Student: Here are the two sequences I'm starting from.
Target: MILPSSRHKKRYIYFEVISDEKVFKDEVKKGIYDTALRFLGEDGFSKAGIQIVNDNIIRVDSQYKDTMIAVLSLVRRIGEKQIVINTLKTSGSIKKLAKNEVLKKDGKRFSQ
Starting antibody: VH: QVQLQESGPGLVAPSQSLSITCTVSGFSLTSAYDNWVRQPPGKGLEWLGMIYLFDTTRYNSALKSRLSISKDNSKSQVFLKMNSLHTDDTARYYCARDYDDDPMYWGQGTTLTVSS VL: DIVLTQSPASLSASVGETVTITCRASGNVKKYVAWYQQKQGKSPQLLVYSTSKLADGVPSRFSGSGSGTQYSLKINSLQPEDFGSYYCQHLKKAPWTFGGGTKLEIK

The two are predicted to dock like this:
């Protein structure tokens, strides 16, 4: 039996994308994943457990929270578009981040 | 479906300030742009500015010195403030939300008359 | 700022006719163009986005096209409910400016 203290815990990062240009959510996802892969390499990327679980929420392994915030600060362009990604808050519980959230258009829900 | 409703004072004297509230319902957490647009009587649409999820804003450069856009996410409200009103600011004021990859969804608008 | 020049400013047409409204941008907007219909006394309603994609519920007699700096909205076989004002908007780079509008009236 593995004790709870030995489990990998998740952190949730709430962010926004600032740009003078229209930036679509799929472009944002690709830019984040591409930057994370380049910064971490394939091994680090796999270990970080990166998942964009809402348009504005990223889930990572808790050990990679600060690394992921650094990765987000490196996403400065998507194609020719200049952007800035602001990290607004983090939490170990998606329910805390999601309690002001309305269901997305496609009806996805979060669980832990 | 996102729905927006504007509310404001209706009539304001010149040199005073405008405050209009937009209440947003039926939405998801997205990288949405909340916009303000106005339309003077019998004239076209003029984009005033936008706000991201928190404090970051962009403004129409001609009006920037007089505009302030803010929001309260806990109440799902977006605010437009405009100082030093002129009679030329008489218009219908709309809020509009850019929702996901969909283009803007508009409120009904609220009329502001600037007159002594 | 990108300026949109919309033409014609007004247009008279009969039911059943086909009309075209144009929108010229002062810079390349890379197909980030939307079109709105506004009936008298009402808020604007989205017709077309991304140059040519119809919004939900918009009849197929509406179509958008264009690239670069030149865009158009075409309305085939005009219906009585199509009369009103039409606006283009670019979404390439803030500010998200509008064209000056086209008033479509019954001949």
């Amino acid at each position: 039996m593995i004790l709870p203290s030995s489990r990998h815990k998740k952190r949730y990062i709430y962010f926004e994308v600032i740009s003078d240009e229209k930036v679509f959510k799929d472009e944002v996802k690709k830019g984040i994943y591409d930057t994370a892969l380049r910064f971490l390499g394939e091994d680090g990327f796999s270990k970080a457990g990166i998942q964009i679980v809402n348009d504005n929420i990223i889930r990572v392994d808790s050990q990679y929270k600060d690394t992921m915030i650094a990765v987000l600060s490196l996403v400065r362009r998507i194609g020719e578009k200049q952007i800035v990604i602001n990290t607004l808050k983090t939490s170990g519980s998606i329910k805390k981040l999601a309690k002001n959230e309305v269901l997305k258009k496609d009806g996805k829900r979060f669980s832990q | 479906q996102v729905q927006l409703q504007e509310s404001g004072p209706g009539l304001v004297a010149p040199s005073q300030s405008l405050s209009i509230t937009c209440t947003v319902s039926g939405f998801s957490l997205t990288s949405a742009y909340d916009n303000w647009v106005r339309q003077p009587p019998g004239k076209g649409l003029e984009w005033l500015g936008m706000i991201y999820l928190f404090d970051t804003t962009r403004y129409n450069s001609a009006l920037k010195s007089r505009l302030s856009i803010s929001k309260d996410n806990s109440k799902s409200q977006v605010f437009l403030k405009m100082n030093s009103l002129h009679t030329d600011d008489t218009a219908r004021y709309y809020c509009a939300r850019d929702y996901d990859d969909d283009p803007m969804y508009w409120g009904q608008g609220t009329t502001l008359t600037v007159s002594s | 700022d990108i300026v949109l020049t919309q033409s014609p400013a007004s247009l008279s047409a009969s039911v059943g006719e086909t009309v075209t409204i144009t929108c010229r941008a002062s810079g390349n907007v890379k197909k980030y163009v939307a079109w709105y219909q506004q009936k008298q006394g009402k808020s604007p309603q989205l017709l077309v986005y991304s140059t040519s994609k119809l919004a939900d519920g918009v009849p197929s007699r509406f179509s958008g096209s264009g690239s670069g700096t030149q865009y158009s909205l075409k309305i085939n076989s005009l219906q009585p409910e199509d009369f009103g004002s039409y606006y283009c908007q670019h979404l390439k780079k803030a500010p998200w400016t509008f064209g000056g509008g086209t008033k479509l009236e019954i001949k």
What is this target, and which part of it does the antibody face?

Tutor: It is ribonuclease P protein component 2 from an archaeon, part of the enzyme that trims precursor tRNA; the chain shown may be only one domain. The site centers on a strand, Y14 to I18, and the loop after it, S19 to V23, with F24 and K25 just beyond. N86 and L88 on a neighboring strand, and the loop residues D55, N56, K81 and L103, complete it. So the surface mixes greasy patches with charges of both signs. Numbers run sequentially along each chain as shown. Structures and binding effects alike are computed here, not measured, so read every outcome as a prediction; whether any of these antibodies really binds is unknown.

Student: The starting antibody is the first reference. Take heavy-chain Y52->R, in CDR-H2. What happens to binding in this variant?

Tutor: The starting antibody can't be placed reliably on the target, so what Y52 touches is unknown. Binding likely goes down, by a plain margin, and the reference stays as it is. The variant can't be placed reliably either, so no contacts explain the loss. All we can say is that a flat aromatic ring gives way to a long positive charge.

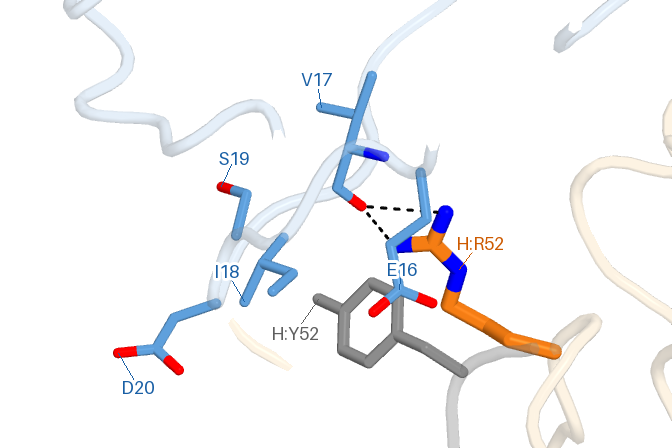
Heavy-chain Y52->R, with the old side chain in gray, the new one in orange and target residues, including E16, V17 and I18, in blue. Throughout, dashed lines are the polar contacts of just the one model drawn; some don't hold up in repeat predictions, and the text doesn't count them.

Student: Next is heavy-chain D34->V, in CDR-H1. D34's contacts are equally unknown. Does the mutation reduce binding to the target?

Tutor: No, it is predicted to increase it, plainly, so D34->V is carried forward into the new reference. The model now settles on a believable placement, yet V34 itself makes no lasting contact with the target. Its effect is probably indirect, perhaps through the shape of the antibody's own loops, but the contacts don't show how.

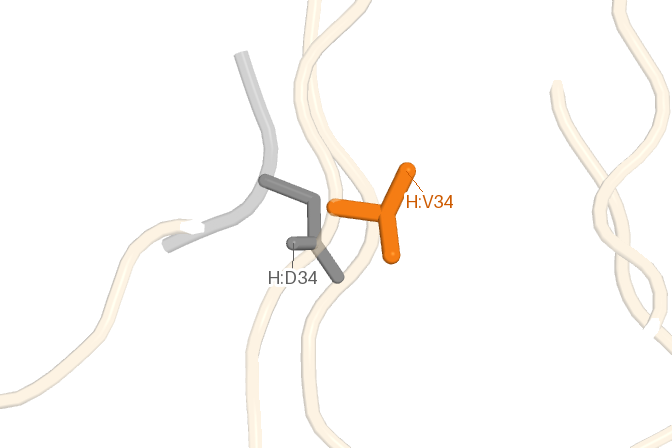
Heavy-chain D34->V, with no target residue close enough to be drawn.

Student: Now that contacts can be read, I see heavy-chain L53, in CDR-H2, lying against target Y14, E16 and N56, while its backbone hydrogen-bonds to E16. Say what L53->A does to the interaction with the target.

Tutor: It is predicted to loosen the interaction, by a large margin, and the reference keeps L53. The variant loses its reliable placement, so there are no new contacts to read. Alanine is much smaller, and the likely reason is that it leaves too little greasy surface to fill the space leucine occupied.

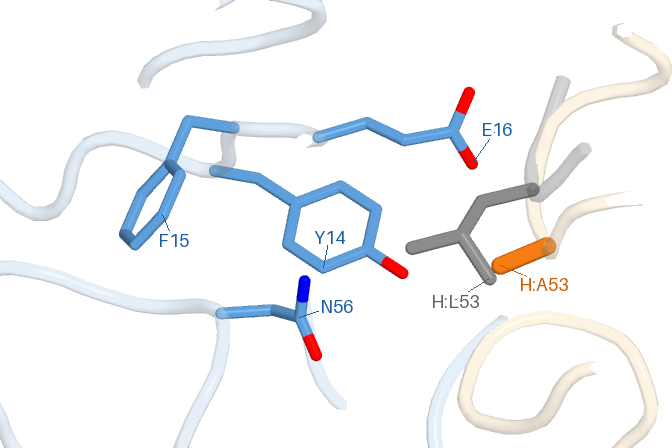
Heavy-chain L53->A beside target Y14, F15, E16 and N56.

Student: This variant has four mutations: heavy-chain S28->E, T30->V and Y52->R, and light-chain L91->F. In the reference, S28 sits against target E101, T30's backbone hydrogen-bonds to Y14, Y52 rests on I18, and light-chain L91, in CDR-L3, only grazes K22. What happens to binding?

Tutor: It likely goes down, by a large margin, so none of the four is kept. The placement is lost again. One plausible contributor is E28, which would bring a negative charge near the target's own negative E101. Still, the four arrive together, and nothing here separates their effects.

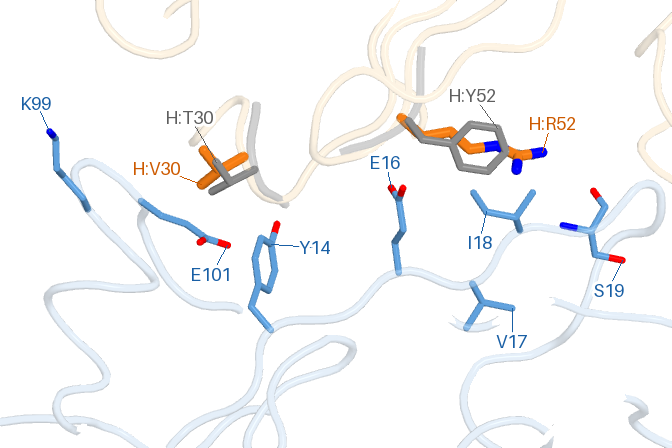
Heavy-chain Y52->R and T30->V, laid onto the earlier design's pose, near target Y14, I18 and E101.

Student: Here heavy-chain L53->A comes with light-chain K30->N. L53 has the contacts we saw with Y14, E16 and N56, while K30, in CDR-L1, has no lasting contact. Does the pair reduce binding to the target?

Tutor: Yes, it is predicted to reduce it, by a large margin, and the reference is unchanged. No reliable placement survives. L53->A alone already has a large predicted cost, so the lost leucine probably accounts for much of this, though the share due to N30 can't be read.

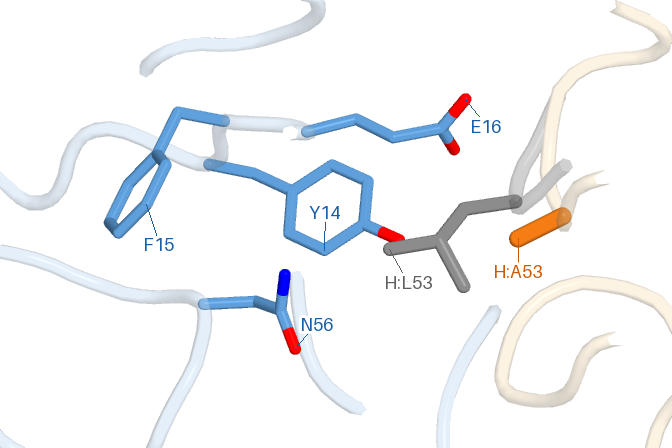
Heavy-chain L53->A, from the variant that also carries light-chain K30->N, beside target Y14, F15, E16 and N56.

Student: Another pair: heavy-chain L53->P and light-chain K92->F. K92, in CDR-L3, forms a salt bridge with target E21, and its backbone hydrogen-bonds to the backbone of K22. Say what the pair does to the interaction.

Tutor: The interaction is expected to loosen, again by a large margin, and both original residues stay. The variant has no dependable placement. Phenylalanine carries no charge to pair with E21, which may hurt, but proline at 53 could be just as much to blame.

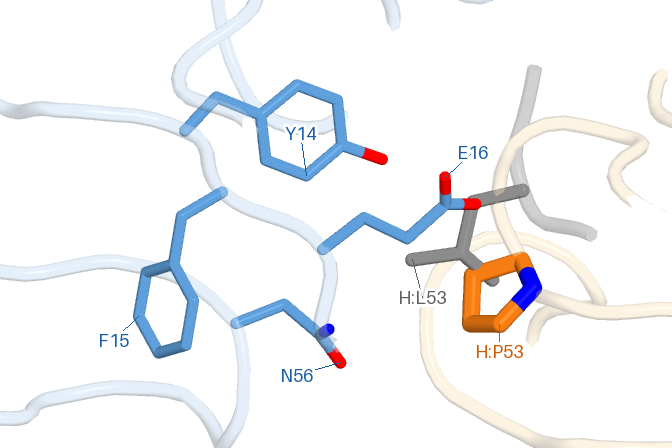
Heavy-chain L53->P beside target Y14, F15, E16 and N56.

Student: Heavy-chain T56->L, also in CDR-H2, stands alone. T56 hydrogen-bonds to target E16 and touches I18. What happens to binding in this variant?

Tutor: It likely goes down, plainly though not drastically, and the reference keeps T56. The placement becomes unreliable. Leucine is greasy enough for I18, but its side chain can't form a hydrogen bond with E16, and that is the likely weakness.

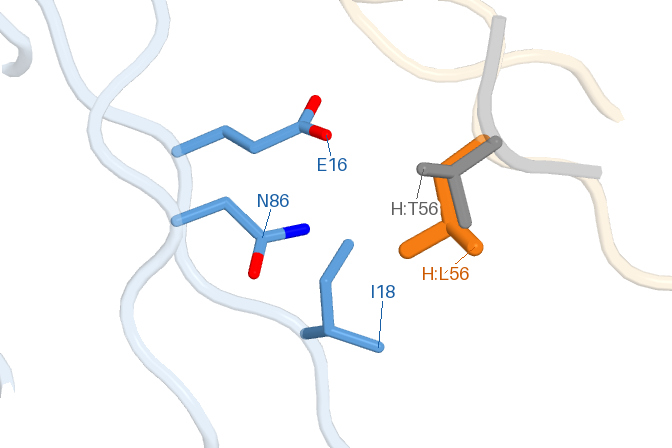
Heavy-chain T56->L, laid onto the earlier design's pose, near target E16, I18 and N86.

Student: Four mutations again: heavy-chain S28->H and D101->L, and light-chain L91->W and A94->L. S28 sits against E101; D101, in CDR-H3, lies against K22 and F24; L91 grazes K22; and A94 shares a backbone-to-backbone hydrogen bond with D20. Does this variant bind less well?

Tutor: No, it is predicted to bind far better, and all four mutations are carried forward. W91 now lies firmly against K22, L94 keeps its backbone bond and adds contact with D20, L101 stays on F24 but leaves K22, and H28 only brushes L103. The antibody also shifts: heavy-chain Y33 gains a hydrogen bond to the backbone of V17, and heavy-chain D100 gains one to the backbone of K25. The broader side chains at 91 and 94 may help by covering more surface, but the credit can't be divided.

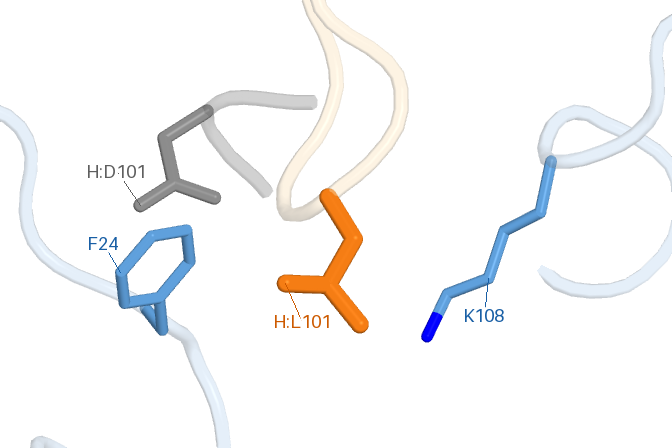
Heavy-chain D101->L, with the old antibody laid onto the new pose, near target F24 and K108.

Student: From this new reference, heavy-chain L101->D restores the original residue, and light-chain W96->Y joins it. L101 touches F24, and W96 lies against K22. Say what the pair does to the interaction with the target.

Tutor: It is predicted to tighten the interaction, plainly, so the reference now has D101 and Y96. D101 still touches F24, while Y96 only skims K22. The pose shifts, bringing heavy-chain D100 onto F24 but costing light-chain K30 a salt bridge with E80 and light-chain Y32 a hydrogen bond to K81. With gains and losses mixed, the contacts don't clearly explain the improvement, and neither mutation can claim it.

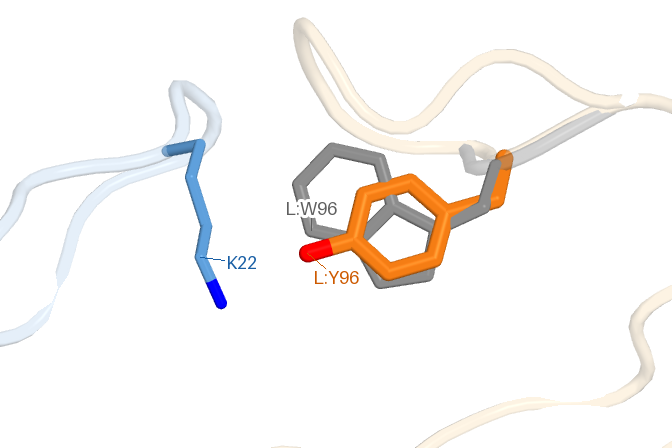
Light-chain W96->Y, with the old antibody laid onto the new pose, near target K22.

Student: Next come heavy-chain T30->L and Y33->W with light-chain K93->R and L94->N. T30's backbone bonds to Y14, Y33's side chain bonds to the backbone of V17, K93 sits against E21, and L94 holds D20 by backbone bonding and side-chain contact. What happens to binding?

Tutor: It likely goes down, by a large margin, and all four are dropped. L30 just brushes V102, W33 moves onto K22, and N94 hardly meets D20. R93 stays against E21, and heavy-chain F54 picks up contact with E16. The lost hydrogen bonds to Y14, V17 and D20 probably outweigh that, but the blame can't be assigned to one mutation.

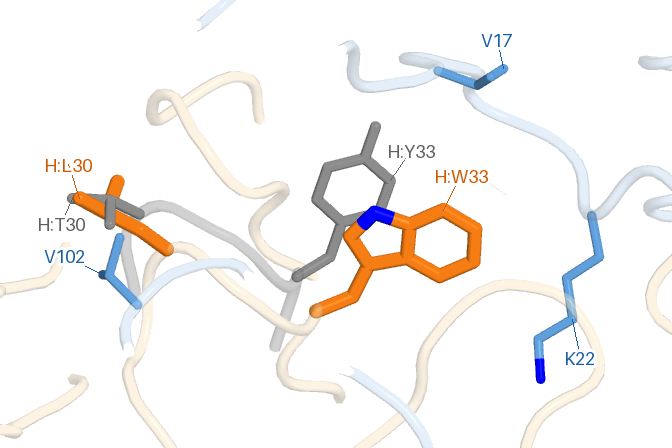
Heavy-chain T30->L and Y33->W, with the old antibody laid onto the new pose, near target V17, K22 and V102.

Student: Heavy-chain T30->L returns, now with only Y33->N. The old contacts are the same: T30's backbone to Y14, and Y33's side chain to the backbone of V17. Does this pair reduce binding?

Tutor: No, binding is predicted to hold at about the same level, so the reference doesn't change. L30 keeps the backbone bond to Y14 and adds side-chain contact with it, whereas N33 has no lasting contact. As the pose shifts, heavy-chain F54 gains Y14, F15 and E16, and heavy-chain D100 leaves F24. The new greasy contacts may offset the lost ones.

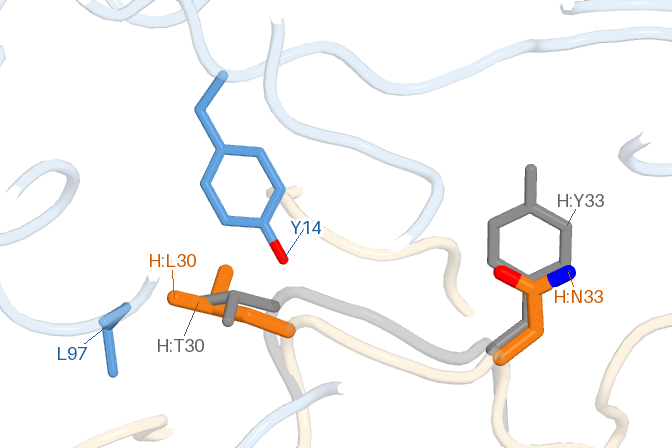
Heavy-chain T30->L and Y33->N, with the old antibody laid onto the new pose, near target Y14 and L97.

Student: Heavy-chain Y52->W comes with light-chain L94->N. In this reference Y52 lies on V17 and I18 and hydrogen-bonds to the backbone of S19, and L94 holds D20 as before. Say what the pair does to the interaction.

Tutor: It probably loosens it, by a large margin, and Y52 and L94 both stay. The placement is no longer reliable. Tryptophan is aromatic too, but it lacks tyrosine's hydroxyl, so the bond to S19 may be what suffers. L94->N could contribute as well.

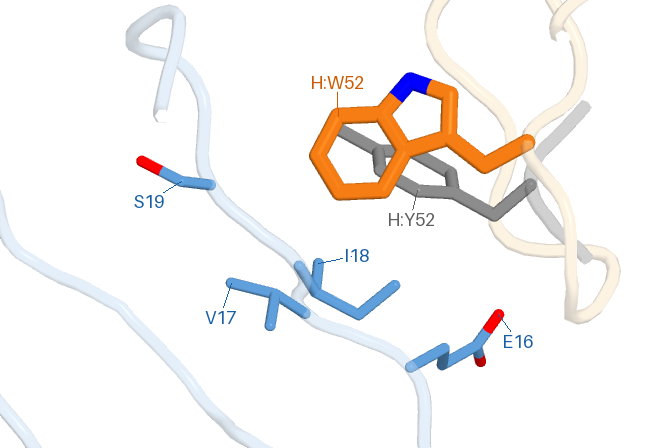
Heavy-chain Y52->W, laid onto the earlier design's pose, near target E16, V17, I18 and S19.

Student: Now heavy-chain L53->H with D100->E. L53 has its usual contacts with Y14, E16 and N56. D100 bonds to K22 through its backbone and to the backbone of K25 through its side chain, and it lies against F24 and K25. What happens to binding?

Tutor: It likely goes down, by a large margin, and neither is kept. H53 still touches Y14, E16 and N56 but loses the backbone bond to E16. E100 keeps its bonds to K22 and K25 yet leaves F24 and comes near D55, a like charge. That repulsion may add to the loss, but the two mutations aren't separated.

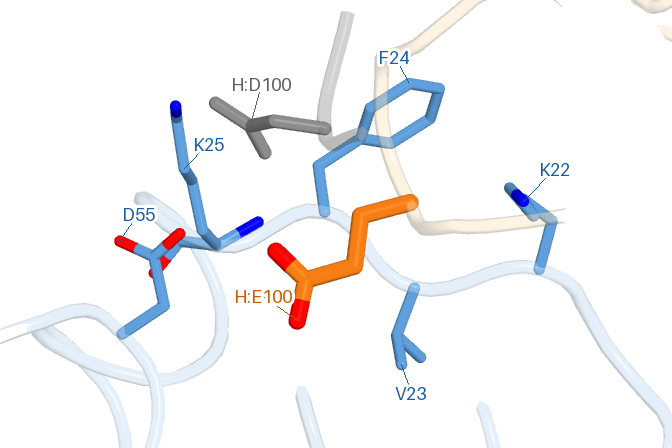
Heavy-chain D100->E near target K22, F24, K25 and D55.

Student: Heavy-chain L53->H returns with F54->Y and T56->N, plus light-chain L94->N. F54 touches L88, T56 bonds to E16 and touches I18, and L53 and L94 are as before. Does this variant reduce binding?

Tutor: Yes, a large reduction is predicted, and the reference stands. The placement is lost. All four changes make the side chains more polar or leave them polar, so weaker greasy contact is a fair guess, but no single one can be singled out.

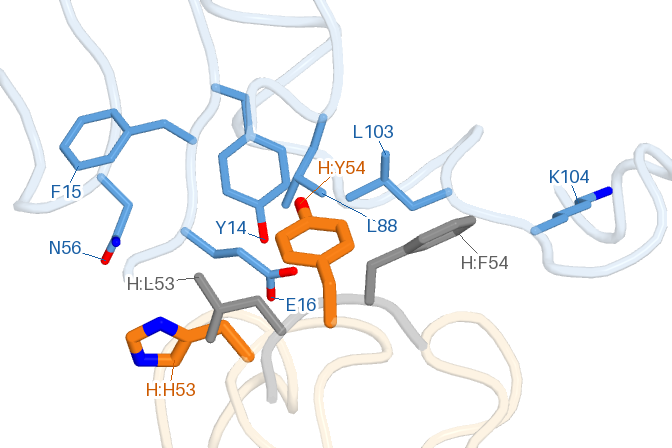
Heavy-chain L53->H and F54->Y, laid onto the earlier design's pose, near target Y14, E16, N56 and L88.

Student: Heavy-chain L53->Y is on its own, replacing the leucine on Y14, E16 and N56. Say what it does to the interaction with the target.

Tutor: The model expects it to loosen, by a large margin, so L53 stays. Strikingly, Y53 keeps every listed contact, including the backbone bond to E16, and heavy-chain F54 even gains Y14 as the pose shifts. The contacts don't explain this loss.

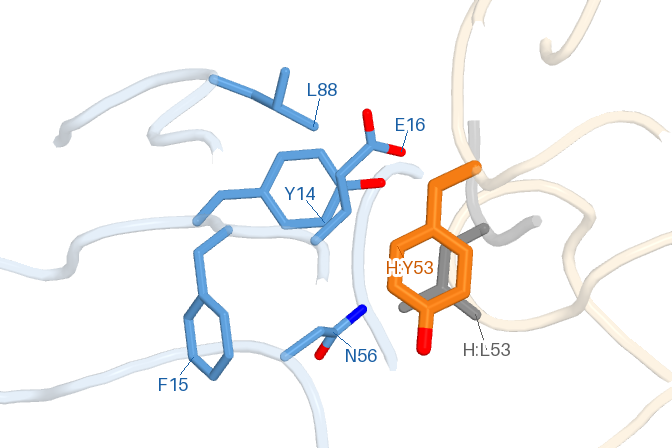
Heavy-chain L53->Y near target Y14, E16, N56 and L88.

Student: Light-chain Y32->M, in CDR-L1, replaces a ring resting on F24. What happens to binding in this variant?

Tutor: It likely stays put, and the reference keeps Y32. M32 still covers F24 and also reaches K22. Methionine is greasy and flexible, so it can probably stand in for the ring here.

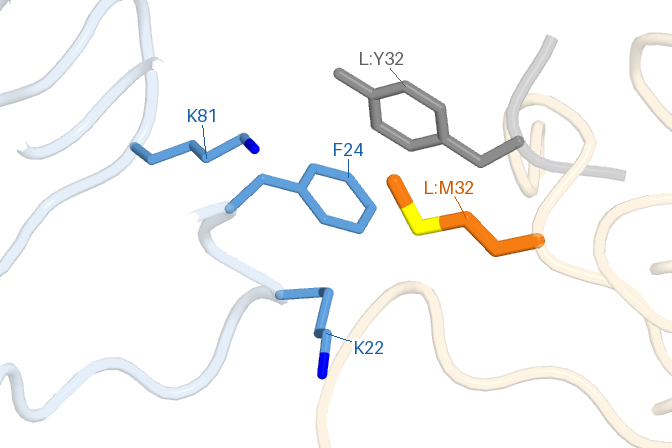
Light-chain Y32->M near target K22, F24 and K81.

Student: So which design is the overall best, and what does it carry?

Tutor: It is the reference with heavy-chain S28->H and D34->V and light-chain L91->W, A94->L and W96->Y; heavy-chain D101 is back to its original residue. It is predicted to bind far better than the starting antibody, with a confidently modelled interface.
Final antibody: VH: QVQLQESGPGLVAPSQSLSITCTVSGFHLTSAYVNWVRQPPGKGLEWLGMIYLFDTTRYNSALKSRLSISKDNSKSQVFLKMNSLHTDDTARYYCARDYDDDPMYWGQGTTLTVSS VL: DIVLTQSPASLSASVGETVTITCRASGNVKKYVAWYQQKQGKSPQLLVYSTSKLADGVPSRFSGSGSGTQYSLKINSLQPEDFGSYYCQHWKKLPYTFGGGTKLEIK

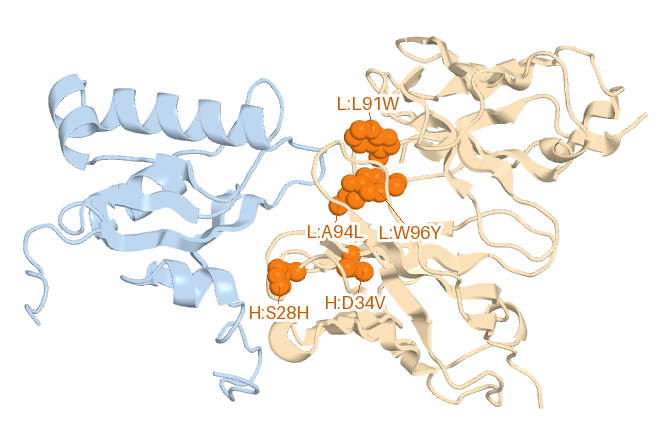
The whole final complex, with the target in pale blue, the antibody in pale orange and the side chains that differ from the start as orange spheres.

Student: What does this target want from a binder?

Tutor: The predictions favor a heavy chain that lines the Y14 to I18 strand. Position 53 wants leucine: alanine and tyrosine each fail alone, and proline and histidine fail in combinations. Position 52 wants tyrosine, for V17, I18 and the backbone of S19; arginine and tryptophan both lose, though tryptophan was only tried with another change. Position 56 wants a small polar residue that can bond to E16, and threonine is the safe choice, since leucine loses alone and asparagine loses in company.

Around the loop, charge matters. In the final model, heavy-chain R58 pairs with D20, heavy-chain D98 with K22, and light-chain K92 with E21. Keep those signs matched, and avoid placing acids near D55 or E101, though that warning rests on combined mutations. Heavy-chain D100 looks best left as aspartate, with the same doubt.

On the light chain, a broad aromatic at 91 and leucine at 94 belong to the favored design, and asparagine at 94 appears only in losing combinations. Position 32 needs greasy cover for F24, which tyrosine or methionine can give. Heavy-chain positions 30 and 33 tolerate leucine with asparagine, so they have some freedom. Valine at heavy-chain 34 helps without touching the target, a reminder that contacts alone don't tell the whole story.